# Mutational analysis of an antibody Fv designed against DNA methyltransferase

The target was a DNA methyltransferase, with the sequence: MQSFTERVVAIIQQIPPGHVMTYGQVAAEAGNPRGARQVVRVLHSMSKKYDLPWHRIINAQGGISTPENAEEKGNAQRQRLTSEGVQFDDKGRIPLEIYRWHPPL

The starting Fv, numbered sequentially along each chain, was: VH: EVQLVQSGAEVKKPGSSVKVSCKASGYTDSPYLMHWVRQAPGQGLEWIGEIDSYREITKYNQKFKDRATLTVDKSTSTAYMELSSLRSEDTAVYYCAREDTDSVDSYEEVWGQGTLVTVSS VL: DIQMTQSPSSVSASVGDRVTITCKASQSVGDDVAWYQQKPGKSPKLLIYKGNNLQSGVPSRFSDSGSGTDFTLTISSLQPEDFATYFCQQSSELPVTFGGGTKVEIK

In silico complex, binder last:
């Protein structure tokens, strides 16, 4: 049996290049629909350990949100997504209707 | 801003069923929880249950578990609550309430306008 | 089920008054308490969630205090738009349960 953290890690690892998920979407897929903030904590604590594609997780508005590390981390996330073929709109957001990934059941 | 519009008032006989709809303005495939709450005349609020929009997992107040059915139709952005075997004490205003589960930094909750269900013989 | 006992059932007050409403849970609910305002003919409106988080757009005259079993909603200076019924709610354990309500009336 997998913990919530293990399910979150497994889901994030499956996101293909050029696709994204939102924090709340990952939480719901992992079995805790109220766990969006816990997904943020998992990314903070586990991304380096498991080499997670953290750049593929974005906020509910399609934005890359990094208040403490705004320019450098945001630039790195944008660069990684752009290299995978993701196109940002004129407000700097990712159109979720195009790029949202839905894991298989 | 999301708005929830509920179906109109209904008058029902004891023993029958009612199905209340709750339609969200706009389209979104973002995850949410839809709660159903009722308020009998002169009384407080009573939680009926919730449905997870993404996985469609339901949780019910035990009081209603064998009479209530919560569903969602993602294609129309509409949630439904069906209550069977109606009794006079089921006379109440029924509310849907949408809890946004995709926001990390804020909490958003929107309520429908309510649907009066009157059960009388 | 966790019972939420709310008091008083009503209060008469004037604009500018401090109003306090209490809510007692039958067992510990941690900080999983919310407060709602309801005006006649309208749906409930969330004011405060998770003990002391003010919902966006809610005036700072509304505040919550307490933890565990005893919670207090305070309106520091009552305004004309604040005359309504107020409910506490716990979400620590299912089913979600509400207090019986407190009607705040014009004196």
């Amino acid at each position: 049996m997998q913990s919530f953290t293990e399910r979150v890690v497994a889901i994030i690892q499956q996101i293909p290049p050029g696709h994204v998920m939102t924090y709340g979407q990952v939480a719901a897929e992992a079995g805790n629909p109220r766990g969006a903030r816990q997904v943020v904590r998992v990314l903070h604590s586990m991304s380096k350990k498991y080499d997670l594609p953290w750049h593929r997780i974005i906020n509910a508005q399609g934005g890359i949100s990094t208040p403490e590390n705004a320019e450098e981390k945001g630039n790195a996330q944008r660069q990684r997504l752009t290299s995978e073929g993701v196109q940002f709109d004129d407000k700097g957001r990712i159109p979720l209707e195009i790029y949202r990934w839905h894991p298989p059941l | 801003e999301v708005q929830l519009v509920q179906s109109g008032a209904e008058v029902k006989k004891p023993g029958s069923s009612v199905k209340v709809s709750c339609k969200a303005s706009g389209y979104t495939d973002s995850p949410y929880l839809m709660h159903w709450v009722r308020q009998a005349p002169g009384q407080g609020l009573e939680w009926i249950g919730e449905i997870d929009s993404y996985r469609e997992i339901t949780k019910y107040n035990q009081k209603f578990k064998d009479r209530a059915t919560l569903t969602v139709d993602k294609s129309t952005s509409t949630a439904y609550m069906e209550l069977s075997s109606l009794r006079s004490e089921d006379t109440a205003v029924y509310y849907c309430a949408r809890e946004d589960t995709d926001s990390v930094d804020s909490y958003e909750e929107v309520w429908g306008q309510g649907t009066l269900v009157t059960v009388s013989s | 089920d966790i019972q939420m006992t709310q008091s008083p059932s009503s209060v008469s007050a004037s604009v500018g008054d401090r109003v306090t409403i209490t809510c007692k849970a039958s067992q510990s609910v941690g900080d999983d308490v919310a407060w709602y305002q309801q005006k006649p003919g309208k749906s409930p409106k969330l004011l405060i969630y998770k003990g002391n988080n003010l919902q966006s757009g809610v005036p700072s005259r509304f505040s919550d205090s307490g933890s565990g079993t005893d919670f207090t909603l305070t309106i520091s200076s009552l305004q004309p738009e604040d005359f309504a019924t107020y409910f506490c709610q716990q979400s620590s354990e299912l089913p979600v349960t509400f207090g019986g309500g407190t009607k705040v009336e014009i004196k």

All structures and binding outcomes reported here were computed predictions, and none was measured.

## 1. Heavy D102→W

The predicted binding outcome for heavy D102→W, with the starting design as the reference, was a large loss. In CDR-H3, the aspartate had hydrogen-bonded to target T22 and the backbone of G24 and Q25, while resting against T22, G24 and A60. The mutant could not be placed reliably on the target, suggesting that a bulky indole could not stand in for the small carboxylate. The reference was kept.

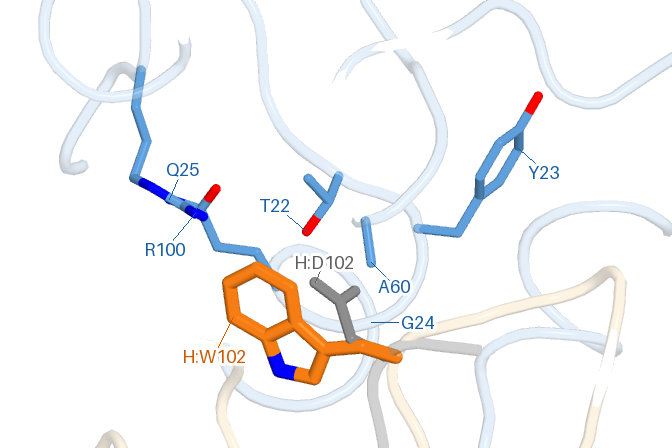
Heavy D102→W, with the old side chain in gray, the new one in orange, and target residues including T22, G24, Q25 and A60 in blue. These views use one predicted model apiece and draw its polar contacts as dashes; some don't hold up in repeat predictions, and the text doesn't count them.

## 2. Heavy P31→H, E50→W and D102→I

Against the target, the mutant combining heavy P31→H, E50→W and D102→I was predicted to perform far worse than the reference. Heavy P31 in CDR-H1 had lain against target G24 and Q25, and heavy E50 in CDR-H2 had formed a salt bridge with target R34. No dependable binding mode emerged, and the mutant was dropped. Removing the heavy D102 hydrogen bonds may have sufficed, but the mutations were not separated.

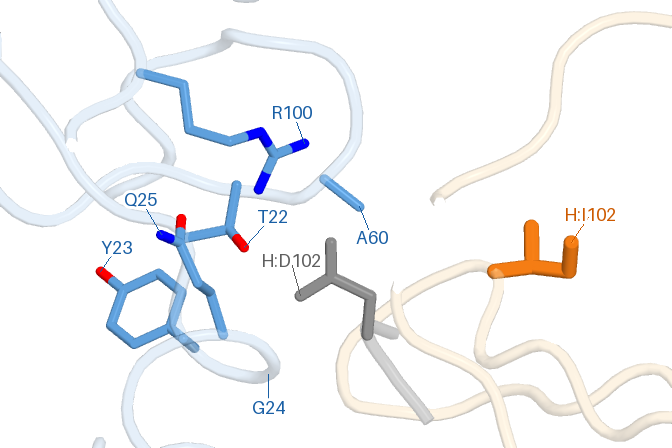
Heavy D102→I, overlaid on the reference pose near target T22, G24, Q25 and A60.

## 3. Light V96→F

Light V96→F essentially left predicted binding as it was. The CDR-L3 valine had made no consistent target contact, and the larger phenylalanine only grazed target R34. Heavy R55 also came to rest against target G31. These additions apparently contributed little, and the mutation was not adopted.

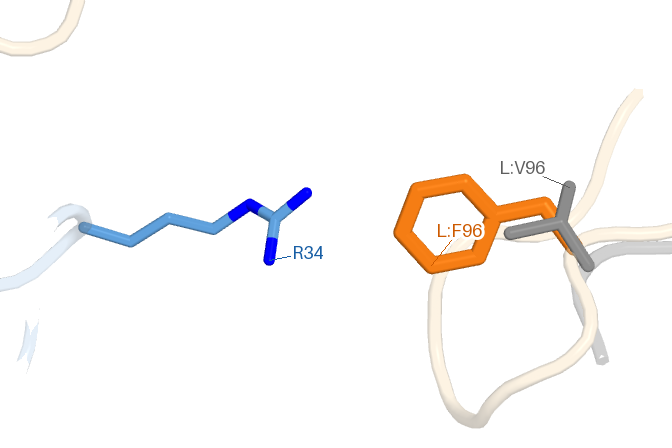
Light V96→F, shown with target R34.

## 4. Heavy D29→L

The heavy D29→L mutation spared predicted affinity for the target. The CDR-H1 aspartate had leaned on target R100, formed a salt bridge with it and hydrogen-bonded to target H102. Leucine gave up these interactions and packed against target E97. Either the polar contacts were worth little or the new packing offset their loss. The reference was unchanged.

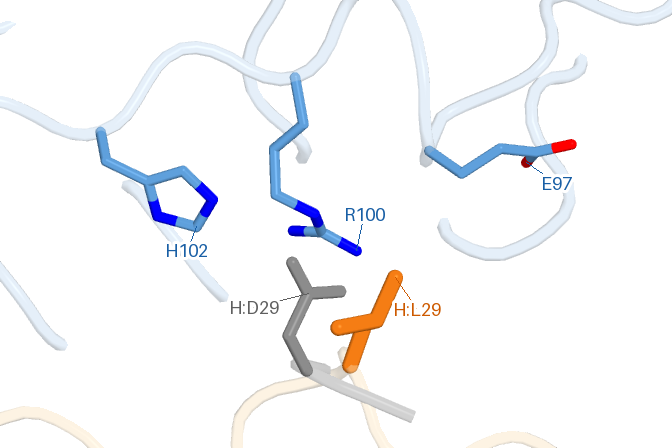
Heavy D29→L, shown with target E97, R100 and H102.

## 5. Heavy D102→N

For heavy D102→N, modelled binding to the target was far lower. The hydrogen-bonded arrangement at target T22, G24 and Q25 gave way to an uncertain pose, and aspartate was retained. Because asparagine is nearly the same size but neutral, the result pointed to the carboxylate itself. Target G24 and Q25 lie at the start of a helix, where exposed backbone NH groups generally favor a negatively charged acceptor.

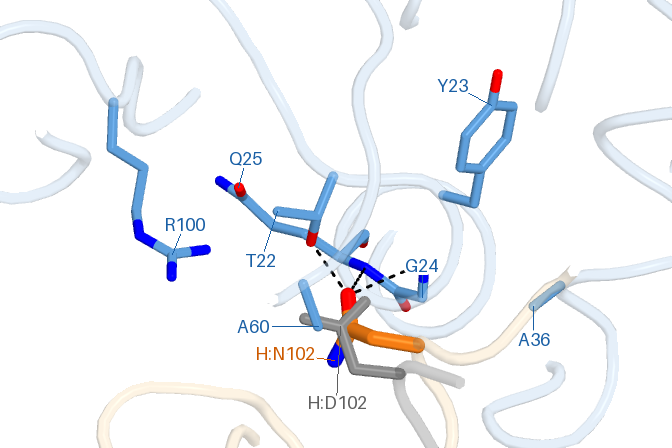
Heavy D102→N, with target residues including T22, G24, Q25 and A60.

## 6. Heavy S30→D

Benchmarked against the reference, the heavy S30→D mutant ranked lower for predicted binding. The CDR-H1 serine had hydrogen-bonded to target R100, and aspartate formed a salt bridge instead. That exchange did not explain the loss, although desolvating another carboxylate beside heavy D29 may have cost more than the pairing returned. Serine was kept.

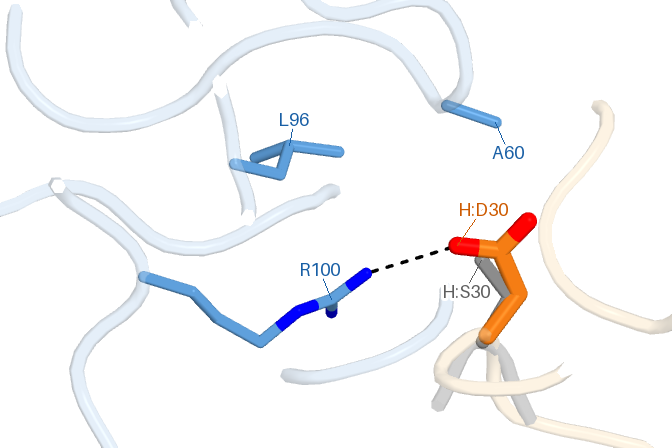
Heavy S30→D, shown with target A60, L96 and R100.

## 7. Heavy D52→V, Y54→W and T101→N

The computed outcome for heavy D52→V, Y54→W and T101→N, relative to the reference, was a large loss of binding. Heavy D52 in CDR-H2 and T101 in CDR-H3 had both contacted target P33. Heavy Y54 had lain along target helix residues Q25, A28 and E29, hydrogen-bonding to target Q25 and H102. Tryptophan enlarged that ring and removed its hydroxyl, but the mutant had no reliable pose and no single mutation could be blamed. All were discarded.

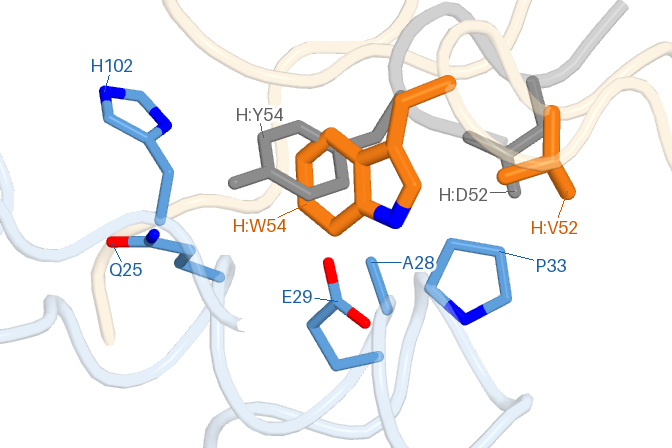
Heavy Y54→W and D52→V, shown with target Q25, A28, E29, P33 and H102.

## 8. Heavy D102→L

Against the target, the heavy D102→L mutant was predicted to perform far worse than the reference. Leucine branches as aspartate does, but its side chain cannot hydrogen-bond to target T22 or the adjoining backbone, and no convincing complex was obtained. With the tryptophan and asparagine results, this indicated that neither shape nor neutral polarity could replace the carboxylate, which was kept.

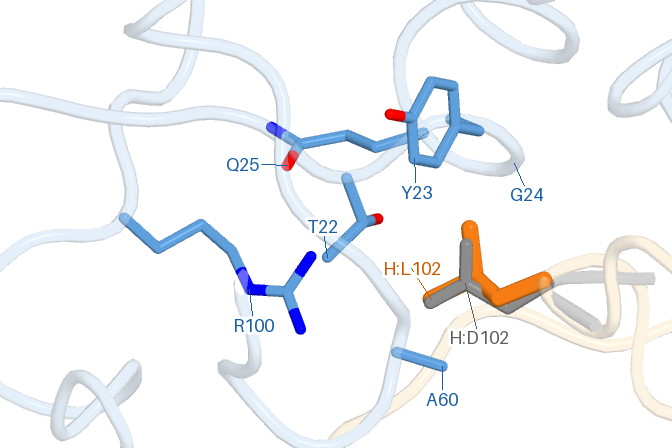
Heavy D102→L, superimposed on the reference pose near target T22, G24, Q25 and A60.

## 9. Heavy V104→P

Heavy V104→P boosted predicted binding. The CDR-H3 valine had sat against target helix residues Y23, A36 and V40, with its backbone hydrogen-bonded to target R37. Proline preserved all of this and added packing against R37, while heavy D29 lost its hydrogen bond to target H102. The compact ring probably suited this largely nonpolar patch and may have stiffened the loop. This mutant became the reference.

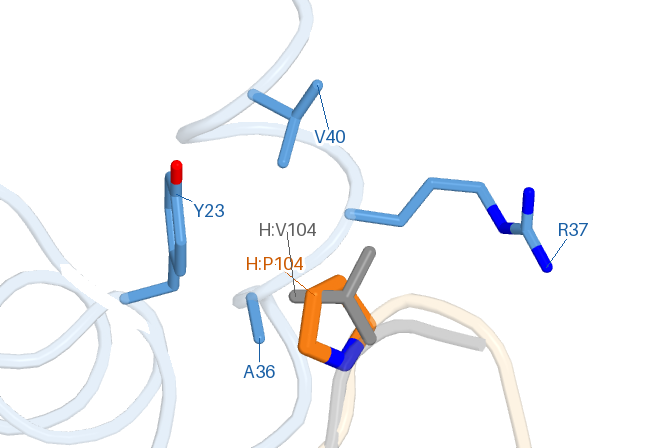
Heavy V104→P, shown with target Y23, A36, R37 and V40.

## 10. Heavy L33→D, D52→L and R55→N

Together, heavy L33→D, D52→L and R55→N severely compromised predicted affinity. In the reference, heavy L33 of CDR-H1 had packed against target R34, while in CDR-H2 heavy D52 had brushed target P33 and heavy R55 had met target G31. The mutant could not be positioned with confidence and was set aside. Placing a charge at a nonpolar contact was one plausible cause, but every mutation affected the same target loop and none was isolated.

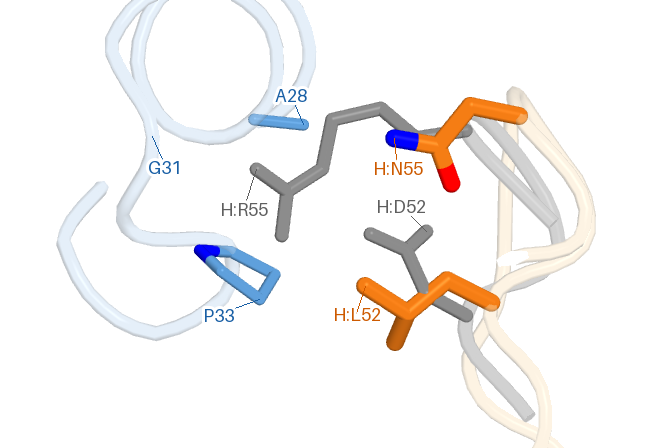
Heavy R55→N and D52→L, overlaid on the reference pose with target A28, G31 and P33.

## 11. Heavy P104→Y

For heavy P104→Y, computed binding to the target was lower. Tyrosine kept the packing against target Y23, A36, R37 and V40 and the backbone hydrogen bond to R37, but other contacts shifted. Heavy Y54 lost its hydrogen bonds to target Q25 and E29, and heavy D102 bonded to the target G24 backbone through its own backbone instead of its side chain. Heavy Y27 gained contact with target E97, and heavy D29 regained its bond to target H102. The larger ring appeared to fit at the expense of interactions elsewhere, and proline was retained.

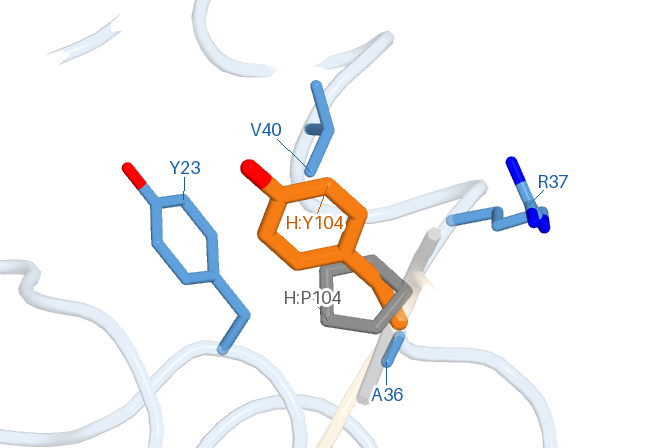
Heavy P104→Y, shown with target Y23, A36, R37 and V40.

## 12. Heavy E99→K

Benchmarked against the reference, the heavy E99→K mutant ranked far lower for predicted binding. The CDR-H3 glutamate had formed a salt bridge with target R34, and reversing its charge left no trustworthy pose. Lysine presumably both removed the attraction and repelled the arginine. The reference stood.

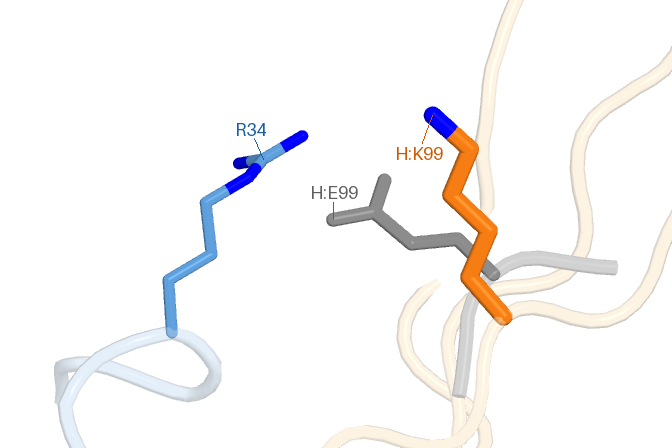
Heavy E99→K, shown with target R34.

## 13. Heavy E50→Y

The predicted binding outcome for heavy E50→Y, compared with the reference, was essentially neutral. The salt bridge to target R34 disappeared, and tyrosine made no lasting target contact. This bridge therefore seemed dispensable, perhaps because heavy E99 still paired with the same arginine. The mutation was not carried forward.

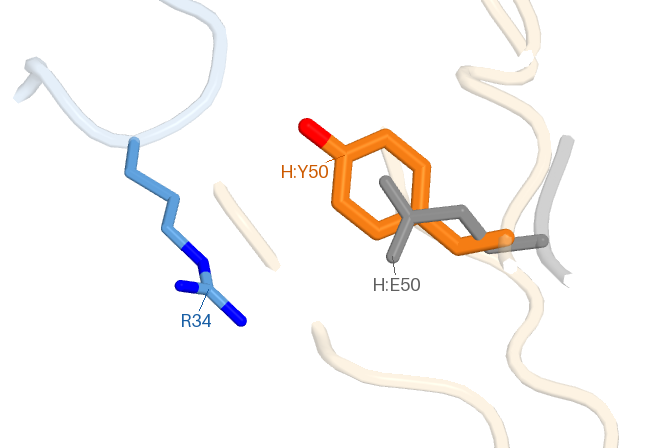
Heavy E50→Y, shown with target R34.

## 14. Heavy P31→L

Against the target, the heavy P31→L mutant was predicted to perform better than the reference. Leucine contacted target Q25, as proline had. Elsewhere, heavy R55 engaged target E29 through packing, a salt bridge and a hydrogen bond to its backbone, while heavy D29 lost its salt bridge with target R100. Replacing the rigid proline with a longer nonpolar side chain may have let CDR-H1 and neighboring CDR-H2 settle more favorably on the target helix. This mutant became the reference.

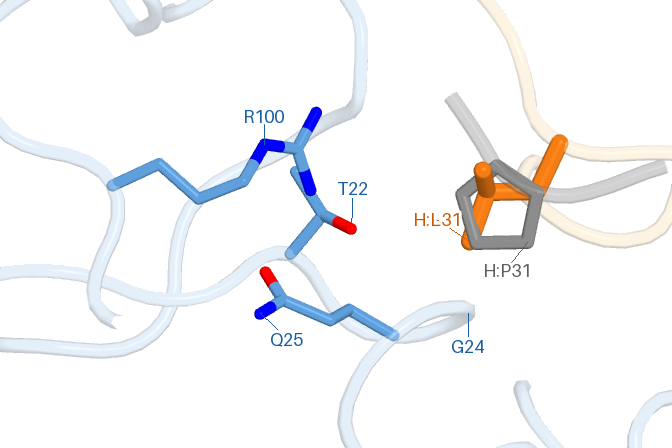
Heavy P31→L, shown with target T22, G24, Q25 and R100.

## 15. Light V96→F

On the updated reference, light V96→F left modelled binding about where it was. Unlike valine, phenylalanine packed against target R34, and heavy L33 gained contact with target P33. Heavy R55 traded its packing and salt bridge with target E29 for a hydrogen bond to the backbone of target A28. These changes may have cancelled out, and the reference was kept.

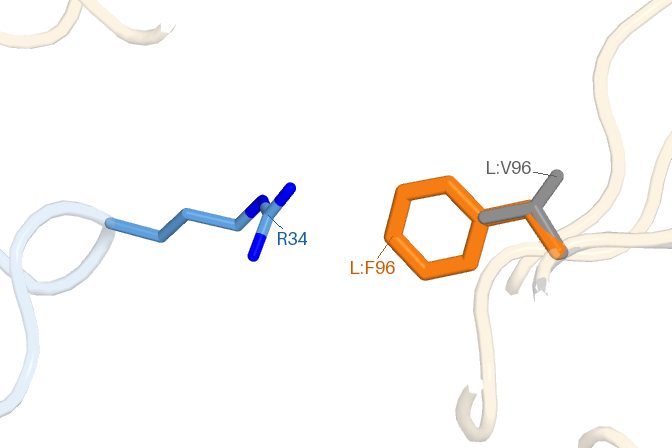
Light V96→F, drawn with target R34.

## 16. Heavy S53→A and T58→P with light V96→F

The combination of heavy S53→A, heavy T58→P and light V96→F boosted predicted affinity. Neither CDR-H2 position contacted the target consistently, before or after mutation. Light F96 lay against target R34, heavy L33 reached target P33, and heavy R55 left target E29 for G31. Because light V96→F alone had been neutral on this reference, the gain apparently required at least one of the heavy-chain mutations. An effect on loop shape was possible, although the contacts did not establish it. All three mutations were carried forward.

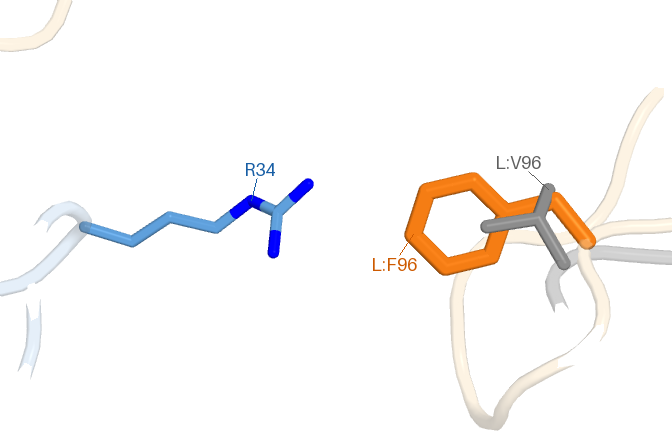
Light V96→F in the combined mutant, shown with target R34.

## 17. Heavy P104→D

For heavy P104→D, predicted binding to the target was far lower. The contacts with target Y23, A36, R37 and V40 were lost, and in an altered pose the aspartate lay against target N59 and hydrogen-bonded to the backbone of target A60. A patch that had accommodated valine, proline and, less well, tyrosine probably disfavored a buried charge. Proline was kept.

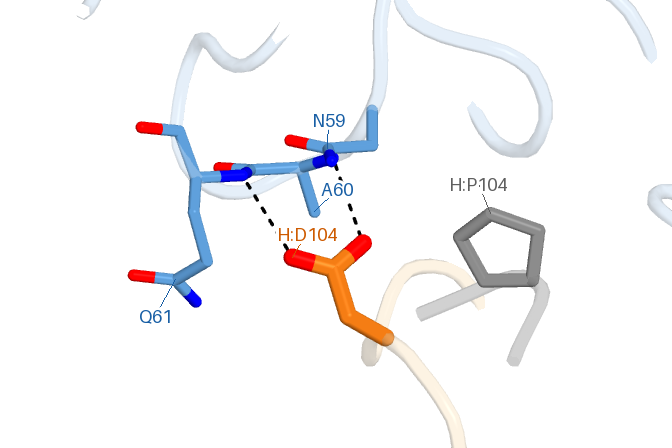
Heavy P104→D, with the earlier binder overlaid on the new pose near target N59, A60 and Q61.

## Final design and target preferences

The best design carried heavy P31→L, S53→A, T58→P and V104→P with light V96→F. It was predicted to bind far better than the starting Fv, and its interface was modelled with confidence.

Its sequence was: VH: EVQLVQSGAEVKKPGSSVKVSCKASGYTDSLYLMHWVRQAPGQGLEWIGEIDAYREIPKYNQKFKDRATLTVDKSTSTAYMELSSLRSEDTAVYYCAREDTDSPDSYEEVWGQGTLVTVSS VL: DIQMTQSPSSVSASVGDRVTITCKASQSVGDDVAWYQQKPGKSPKLLIYKGNNLQSGVPSRFSDSGSGTDFTLTISSLQPEDFATYFCQQSSELPFTFGGGTKVEIK

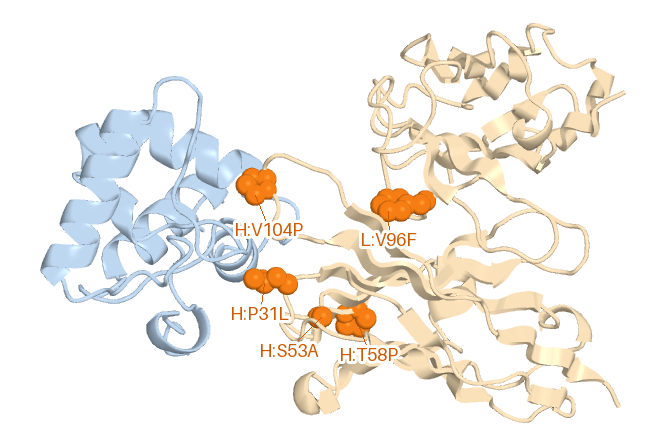
The final complex, with the target in pale blue, the binder in pale orange and side chains that differ from the start as orange spheres.

The predictions favored an interface anchored by CDR-H3. Heavy position 102 called for aspartate, hydrogen-bonded to target T22 and the backbone at G24. Heavy position 104 preferred a compact nonpolar residue against target Y23, A36, R37 and V40, with proline the best of those tried. Target R34 was paired with acidic heavy E99 and flanked by nonpolar heavy L33 and light F96, whereas its salt bridge to heavy E50 appeared optional.

Around this core, the predictions favored leucine at heavy 31 against target G24 and Q25, and heavy A53 and P58 in combination with light F96. Heavy Y54 on the target helix and heavy L33, D52, R55 and T101 along the target G31–R34 loop seemed worth preserving, although they were changed only in groups.

The predictions disfavored replacing heavy D102, even with asparagine, placing a positive charge at heavy 99, or introducing bulk or an acid at heavy 104. Salt bridges to target R100 offered no evident benefit, since removing one at heavy 29 was neutral and adding one at heavy 30 lowered predicted binding.